# Designing a nanobody against a DUF5659 domain-containing protein

The target, a DUF5659 domain-containing protein from Bacteria candidate phyla: MQAENSDYDNGYFTSSELSLCAALITLGFPLYSLDKTNPQKAVFVFKYTPDLDKTIEEFWSKQLRIEPISFFEAQRFVKSRIYGG

The starting nanobody, numbered sequentially along the chain: EVQLVESGGGLVQPGGSLRLSCAASGRTFIVPIMGWFRQAPGQEREFVALINTLIGVADYSDSAKGRFTISRDNAKNTVYLQMNSLKPEDTGVYFCAALKGRRSTPAYWGQGTQVTVSS

Predicted starting complex, target first:
């Protein structure tokens, strides 16, 4: 089951769920681009990998475990990419 | 596909320093985790250091902590390993590695660069 702000398209996964995007970045999933054509809703584009679905499910089921300082830095990165550009 | 080219190895005395470079080319966005492994003769490759190139967070082996520093220059798609206070035990071939995620085994390797620490 995918969240409303997430989609799969031609080998990519897109999301505007910032905490999920930070978790994916923390774990090193390939970030392809950021779509900011809507300034109120940034869309992060990840290259699809087989582990992506499992990680997304773990995130929403509160089973995902990640290193907290890395997650904090990933949240800073996400906000910097949205507001710094 | 991603290509990795190491440089900077050489012969150095104990206590000396070297800086290794790893230049990445190709579809580098698919490997956000990069780093270094090393191999002494007759040994398996062992982890030295990794960096998440998007967020700059590094991880080190116990033997590297405090002596080695991994860093990145994303404009050049290059990762560096600054090695200080080198010991004979650090001798080996140093390989650049690129990973598709922190939970993955390395997907790409460079050719290796020799580091020799000897009197």
């Amino acid at each position: 089951m995918q969240a409303e702000n997430s989609d799969y398209d031609n080998g990519y996964f897109t999301s505007s769920e910032l905490s999920l995007c930070a978790a994916l970045i923390t774990l090193g999933f390939p970030l392809y681009s950021l779509d900011k054509t809507n300034p109120q809703k940034a869309v992060f584009v990840f290259k699809y990998t087989p582990d992506l679905d499992k990680t997304i499910e773990e995130f929403w089921s509160k089973q995902l475990r990640i290193e907290p300082i890395s997650f904090f830095e990933a949240q800073r990165f996400v906000k910097s990419r949205i507001y710094g550009g | 596909e991603v290509q990795l080219v190491e440089s900077g190895g050489g012969l150095v005395q104990p206590g000396g320093s070297l800086r290794l470079s790893c230049a990445a080319s190709g579809r580098t966005f698919i490997v956000p985790i990069m780093g270094w492994f090393r191999q002494a003769p007759g040994q398996e490759r062992e982890f030295v250091a990794l960096i998440n190139t998007l967020i700059g967070v590094a991880d080190y082996s116990d033997s590297a902590k405090g002596r080695f520093t991994i860093s990145r220059d994303n404009a050049k798609n290059t990762v560096y390993l600054q090695m200080n206070s080198l010991k004979p035990e650090d001798t080996g071939v140093y390989f650049c590695a690129a990973l598709k995620g922190r939970r993955s085994t390395p997907a790409y390797w460079g050719q290796g660069t020799q580091v020799t620490v000897s009197s």

All structures and binding effects here are computed, not measured.

## Round 1

Q: What does I33V do in the binder's CDR1?

A: It is predicted to be damaging, so the starting nanobody remains the working design. I33 rests against target G28, whereas the valine variant cannot be placed reliably. Isoleucine's extra carbon may be needed to reach a residue with no side chain.

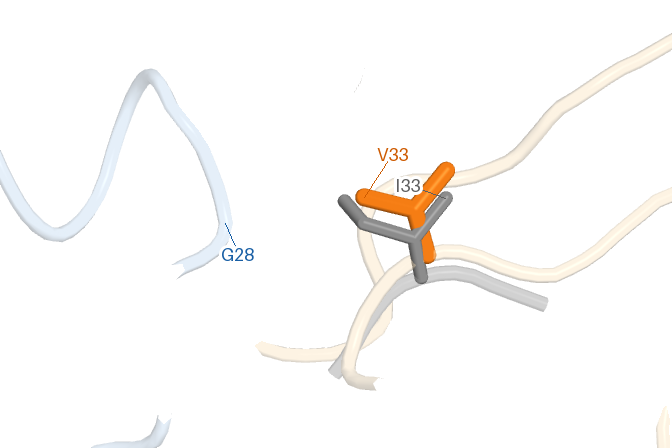
I33V near target G28, with the old side chain gray, the new one orange and target residues blue. Throughout, dashed lines are the polar contacts of just the one model drawn; the discussion ignores those that don't recur across predictions.

## Round 2

Q: What about R27L and P32K in CDR1, with L54I in CDR2?

A: The trio is expected to reduce affinity and is dropped. Binder R27 sits near the like-charged target K47, P32 meets target G28 and P30, and L54 touches target F77. The variant's position is uncertain, but disturbing those nonpolar contacts may outweigh any relief from repulsion.

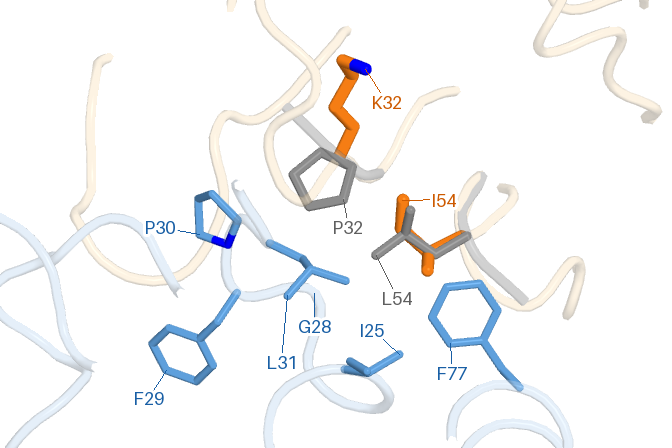
P32K and L54I overlaid on the earlier pose, near target G28, P30 and F77.

## Round 3

Q: How does I30E in CDR1 fare?

A: It is predicted to bind more tightly and becomes the working design. The isoleucine only grazes target P30, while glutamate forms a salt bridge with target K47. Pairing opposite charges is the likely benefit.

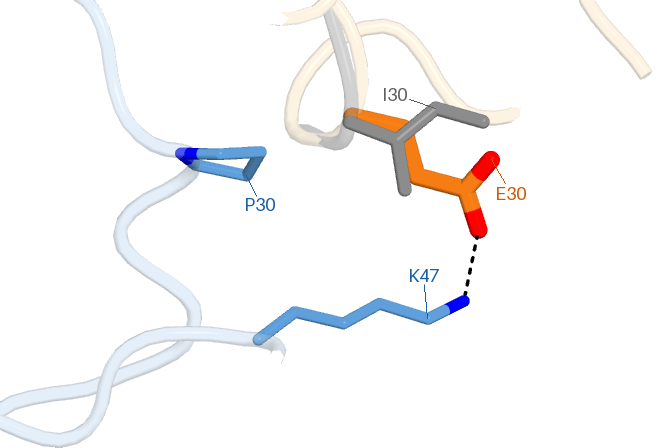
I30E with target P30 and K47.

## Round 4

Q: What happens with K100V, G101M and R102M in CDR3?

A: Predicted binding is far weaker, and the set is discarded. Binder K100 and G101 brush the target around G28, while R102 lies against target L27 and shares a backbone hydrogen bond with it. No dependable pose emerges for the variant; methionine may crowd the space glycine leaves.

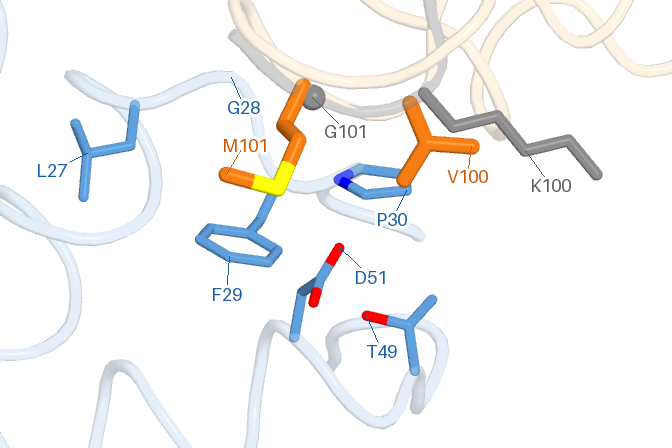
G101M and K100V near target L27, G28, P30 and T49.

## Round 5

Q: And R102I on its own?

A: This mutation is expected to reduce affinity and is not kept. Isoleucine preserves both the packing and the backbone hydrogen bond with target L27, so the contacts do not explain the loss.

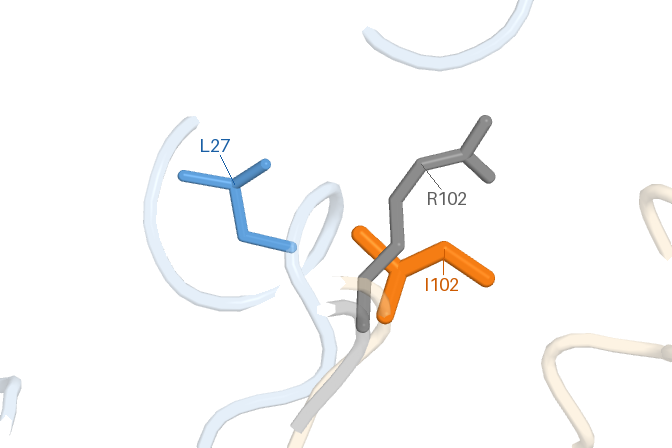
R102I beside target L27.

## Round 6

Q: What if R102I comes with L99K and K100V?

A: The combination is predicted to be advantageous and is carried forward. Binder V100 settles against target P30 and T49, which lysine only skimmed. I102 keeps the contacts with target L27, and position 99 still has no steady partner. Binder G101 gains a backbone hydrogen bond with target G28, and L54 reaches target L31.

Since R102I alone fares worse, the gain probably depends on its companions, perhaps on valine's nonpolar fit against the proline.

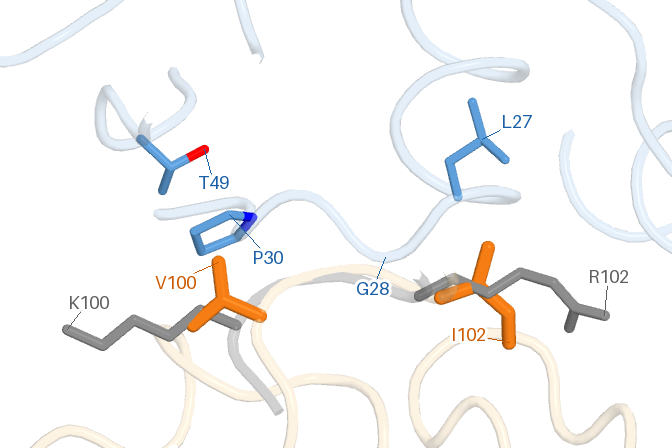
K100V and R102I with target L27, G28, P30 and T49.

## Round 7

Q: What follows from F29Y in CDR1, with I102L and R103A in CDR3?

A: They are predicted to be tolerated, with little change, so the working design stands. Tyrosine meets target Y32 and K47 just as phenylalanine does. Binder L102 stays against target L27, but its backbone hydrogen bond moves to target D51. R103A gives up a salt bridge with target E58, which is either dispensable here or offset by the other changes.

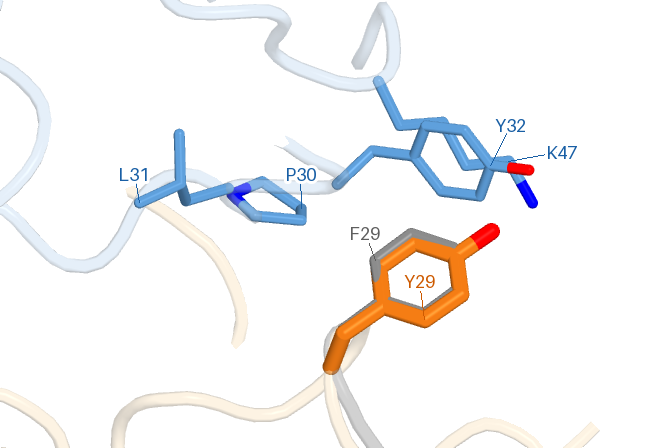
F29Y with target P30, L31, Y32 and K47.

## Round 8

Q: How does the binder respond to F29M in CDR1 and I55W in CDR2?

A: The pair is expected to reduce affinity sharply and is set aside. Binder F29 contacts target Y32 and K47, while I55 nestles against the helical target residues S70, E73, A74 and F77. The variant has no trustworthy placement. Tryptophan may be too bulky there, or the ring at 29 may be missed.

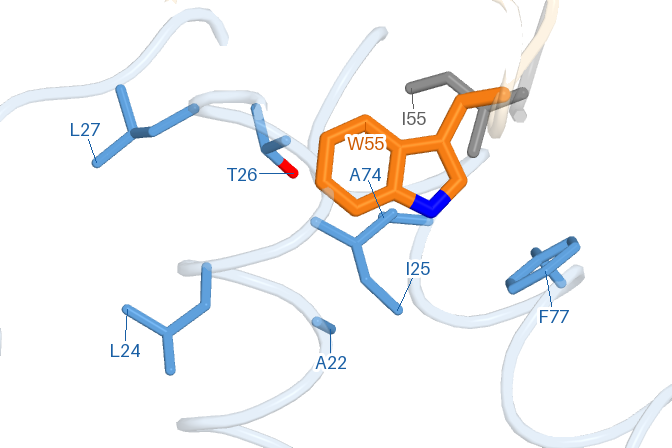
I55W overlaid on the earlier pose, near target I25, A74 and F77.

## Round 9

Q: What about F29I, L54W and I102Y, one in each CDR?

A: This set is predicted to be severely damaging and goes no further. It alters the binder's contacts with target Y32 and K47 (from 29), I25, L31 and F77 (from 54), and L27 (from 102). How the variant sits is unclear, though large rings could crowd sites that suit branched side chains.

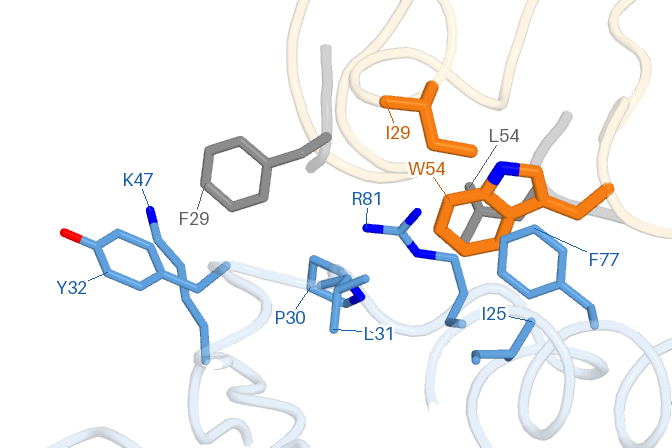
L54W and F29I near target I25, L31, Y32, K47 and F77.

## Round 10

Q: What comes of F29W in CDR1, with S104A and T105E in CDR3?

A: Together they are expected to enhance affinity, and all join the working design. Tryptophan keeps the contacts with target Y32 and K47 and extends across P30 and L31. Binder R27 also no longer sits close to target K47. Positions 104 and 105 make no lasting contact before or after, so the broader ring is the likeliest contributor, though it is not tested alone.

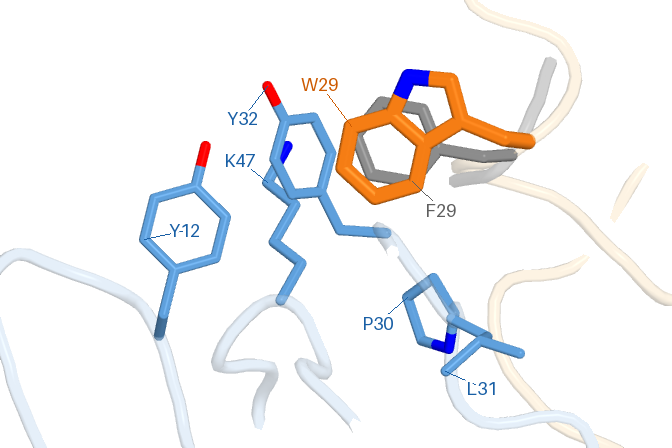
F29W with target P30, L31, Y32 and K47.

## Round 11

Q: What do N52T, I55S and V57N do in CDR2?

A: The variant is predicted to bind much more weakly and is not adopted. Binder N52 hydrogen-bonds to the backbone of target I25 and T26, while I55 and V57 cover the helical surface around target S70 and E73. With no convincing new pose, one can only infer that threonine lacks the reach and that polar replacements weaken the packing.

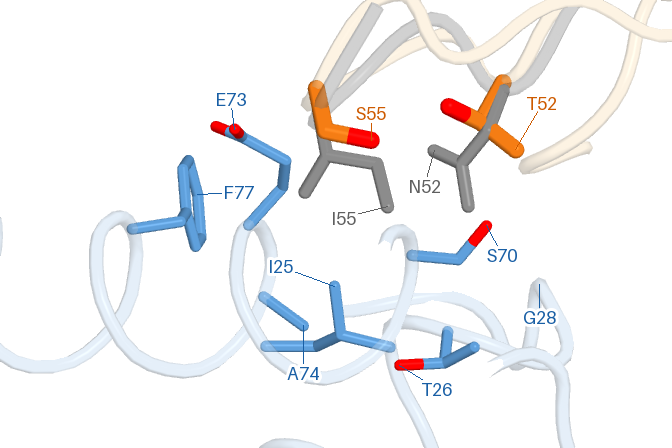
I55S and N52T overlaid on the earlier pose, near target I25, T26, E73 and F77.

## Round 12

Q: How do W29D in CDR1 and I102R in CDR3 fare?

A: The pair is predicted to be damaging, leaving the working design unchanged. Aspartate retains only a faint touch on target P30. Binder R27 returns near target K47, and L54 loses target L31.

Binder R102, however, lies against target L27, F29 and T55, hydrogen-bonds to T55 and forms a salt bridge with E58. Its backbone bond shifts from target L27 to D51. Losing the tryptophan probably outweighs these additions.

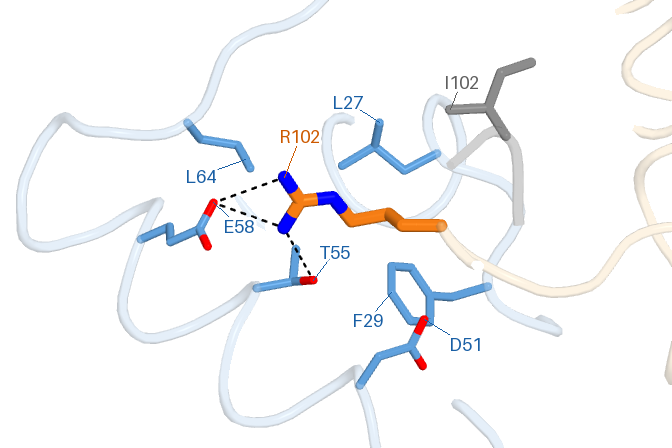
I102R, with the old binder overlaid on the new pose, near target L27, D51, T55 and E58.

## Round 13

Q: What if W29D is combined with V57T in CDR2 and G101Y in CDR3?

A: A large drop in affinity is expected, and none is retained. Binder D29 again only grazes target P30, while T57 keeps valine's contacts with target S70 and E73. Y101 reaches target F29 and hydrogen-bonds to target D51, but binder E30 loses its salt bridge and L54 loses target L31. The new contacts apparently cannot compensate.

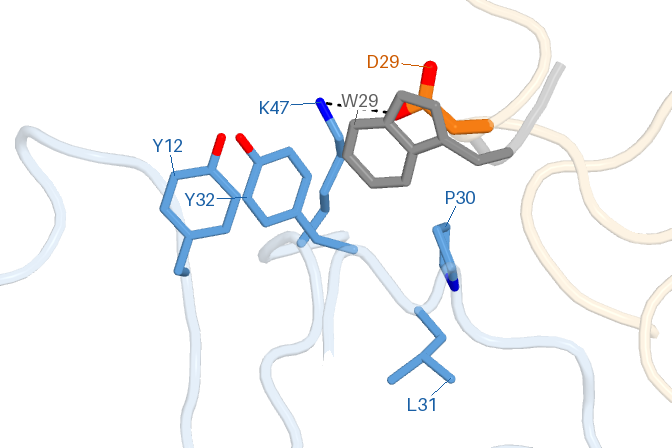
W29D with target P30, L31, Y32 and K47.

## Round 14

Q: What about P32Q and I33Y in CDR1, with N52G in CDR2?

A: These are predicted to be highly damaging and are left behind. Binder P32 and I33 flank target G28, and N52 bonds to the target backbone nearby. The variant's docking is unresolved. Larger side chains may not fit this close approach, and glycine has no amide side chain to offer.

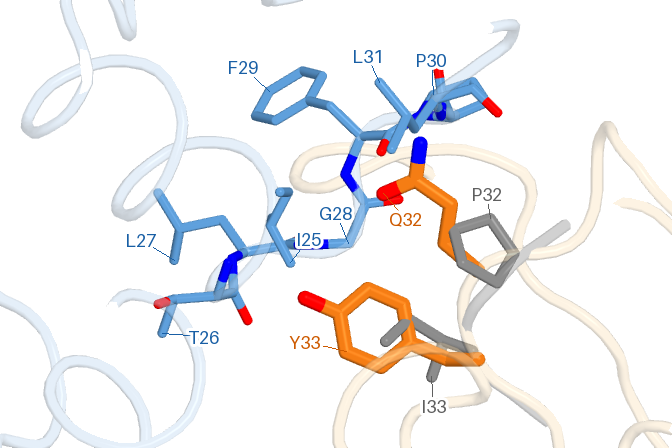
P32Q and I33Y overlaid on the earlier pose, near target L27, G28 and P30.

## Round 15

Q: What is the effect of E30W and P32H in CDR1?

A: Weaker binding is predicted, so the working design stays. Tryptophan still touches target K47 but cannot form a salt bridge. Histidine only skims the target loop, where proline sat against G28 and P30. Binder I102's backbone bond also moves from target L27 to D51. Either mutation could be responsible.

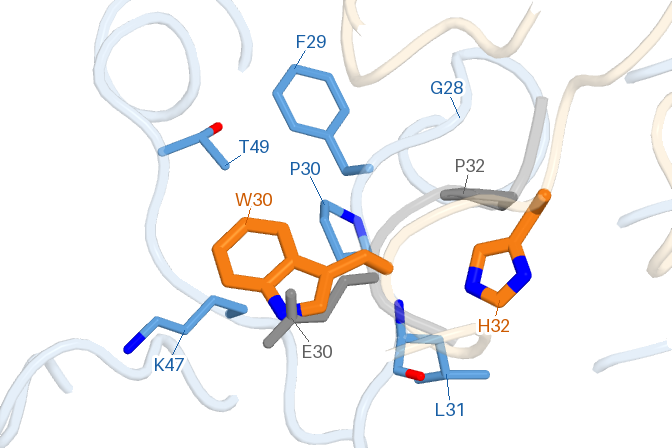
P32H and E30W near target G28, P30 and K47.

## Round 16

Q: What happens with V100W and I102R in CDR3?

A: The pair is expected to enhance affinity and becomes the working design. Valine by now touches only target P30, whereas tryptophan spans P30 and T49. Arginine repeats its round 12 contacts with target L27, F29, D51, T55 and E58, this time with binder W29 intact. Binder L54 loses target L31, but wider packing and charge pairing plausibly outweigh that. Neither mutation is isolated.

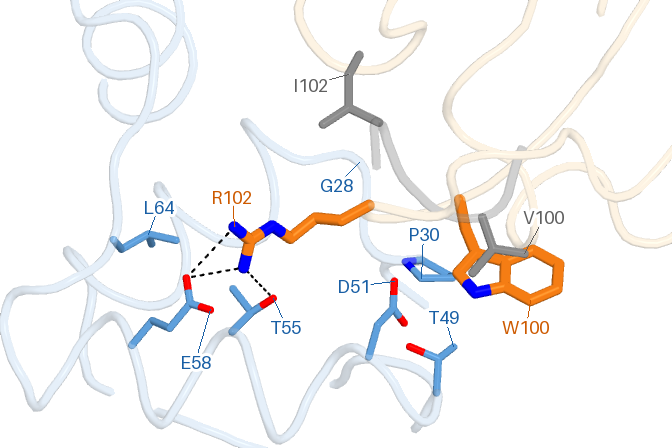
I102R and V100W, with the old binder overlaid on the new pose, near target P30, T49, T55 and E58.

## Round 17

Q: What does G101Q do in CDR3?

A: It is predicted to bind far more weakly and is not kept. Glutamine touches target F29 and hydrogen-bonds to target D51, but glycine's backbone bond with target G28 disappears.

The neighbours shift too. Binder W100 loses target P30, and R102 loses target F29 and swaps its backbone partner from D51 to L27. Binder R103 picks up target T55 and E58. Glycine probably lets this loop sit close, consistent with every variant that replaces it faring much worse.

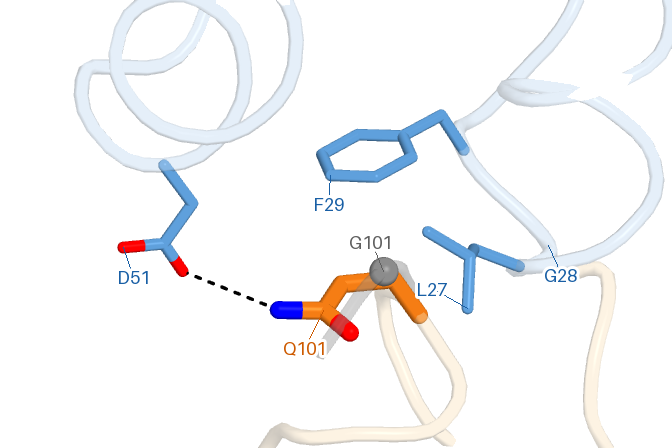
G101Q with target L27, G28, F29 and D51.

## What this target wants from a binder

The best design comes from round 16 and carries F29W, I30E, L99K, K100W, S104A and T105E, with R102 restored. It is predicted to bind far more tightly than the start, through a confidently modelled interface.

Its sequence: EVQLVESGGGLVQPGGSLRLSCAASGRTWEVPIMGWFRQAPGQEREFVALINTLIGVADYSDSAKGRFTISRDNAKNTVYLQMNSLKPEDTGVYFCAAKWGRRAEPAYWGQGTQVTVSS

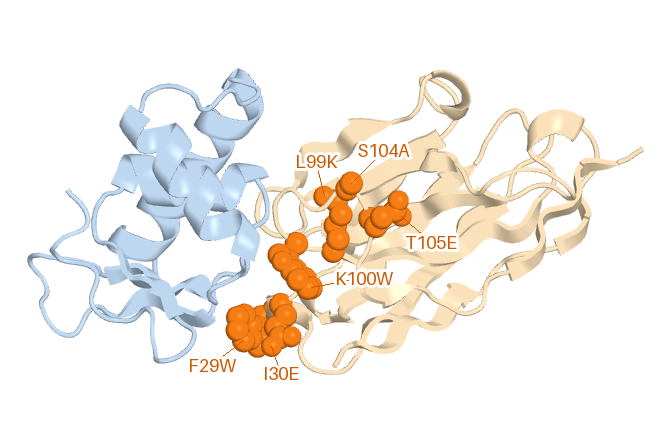
The final complex, with the target pale blue, the binder pale orange and side chains that differ from the start as orange spheres.

In CDR1, the predictions favor a broad aromatic at binder 29 over target P30, L31, Y32 and K47, and an acid at 30 to pair with that lysine. They also favor keeping binder P32 and I33 against target G28.

In CDR2, they favor binder N52 for bonding to the target backbone, and the branched nonpolar L54, I55 and V57 against the target's helices. These positions change only in groups, so their individual importance is less certain.

In CDR3, they favor a nonpolar residue at binder 100 over target P30 and T49, glycine at 101, and arginine at 102 reaching target T55 and E58.

The predictions argue against any side chain at binder 101, shortening I33, losing the ring at 29 or the charge at 30, and bulky rings at 54 or 55.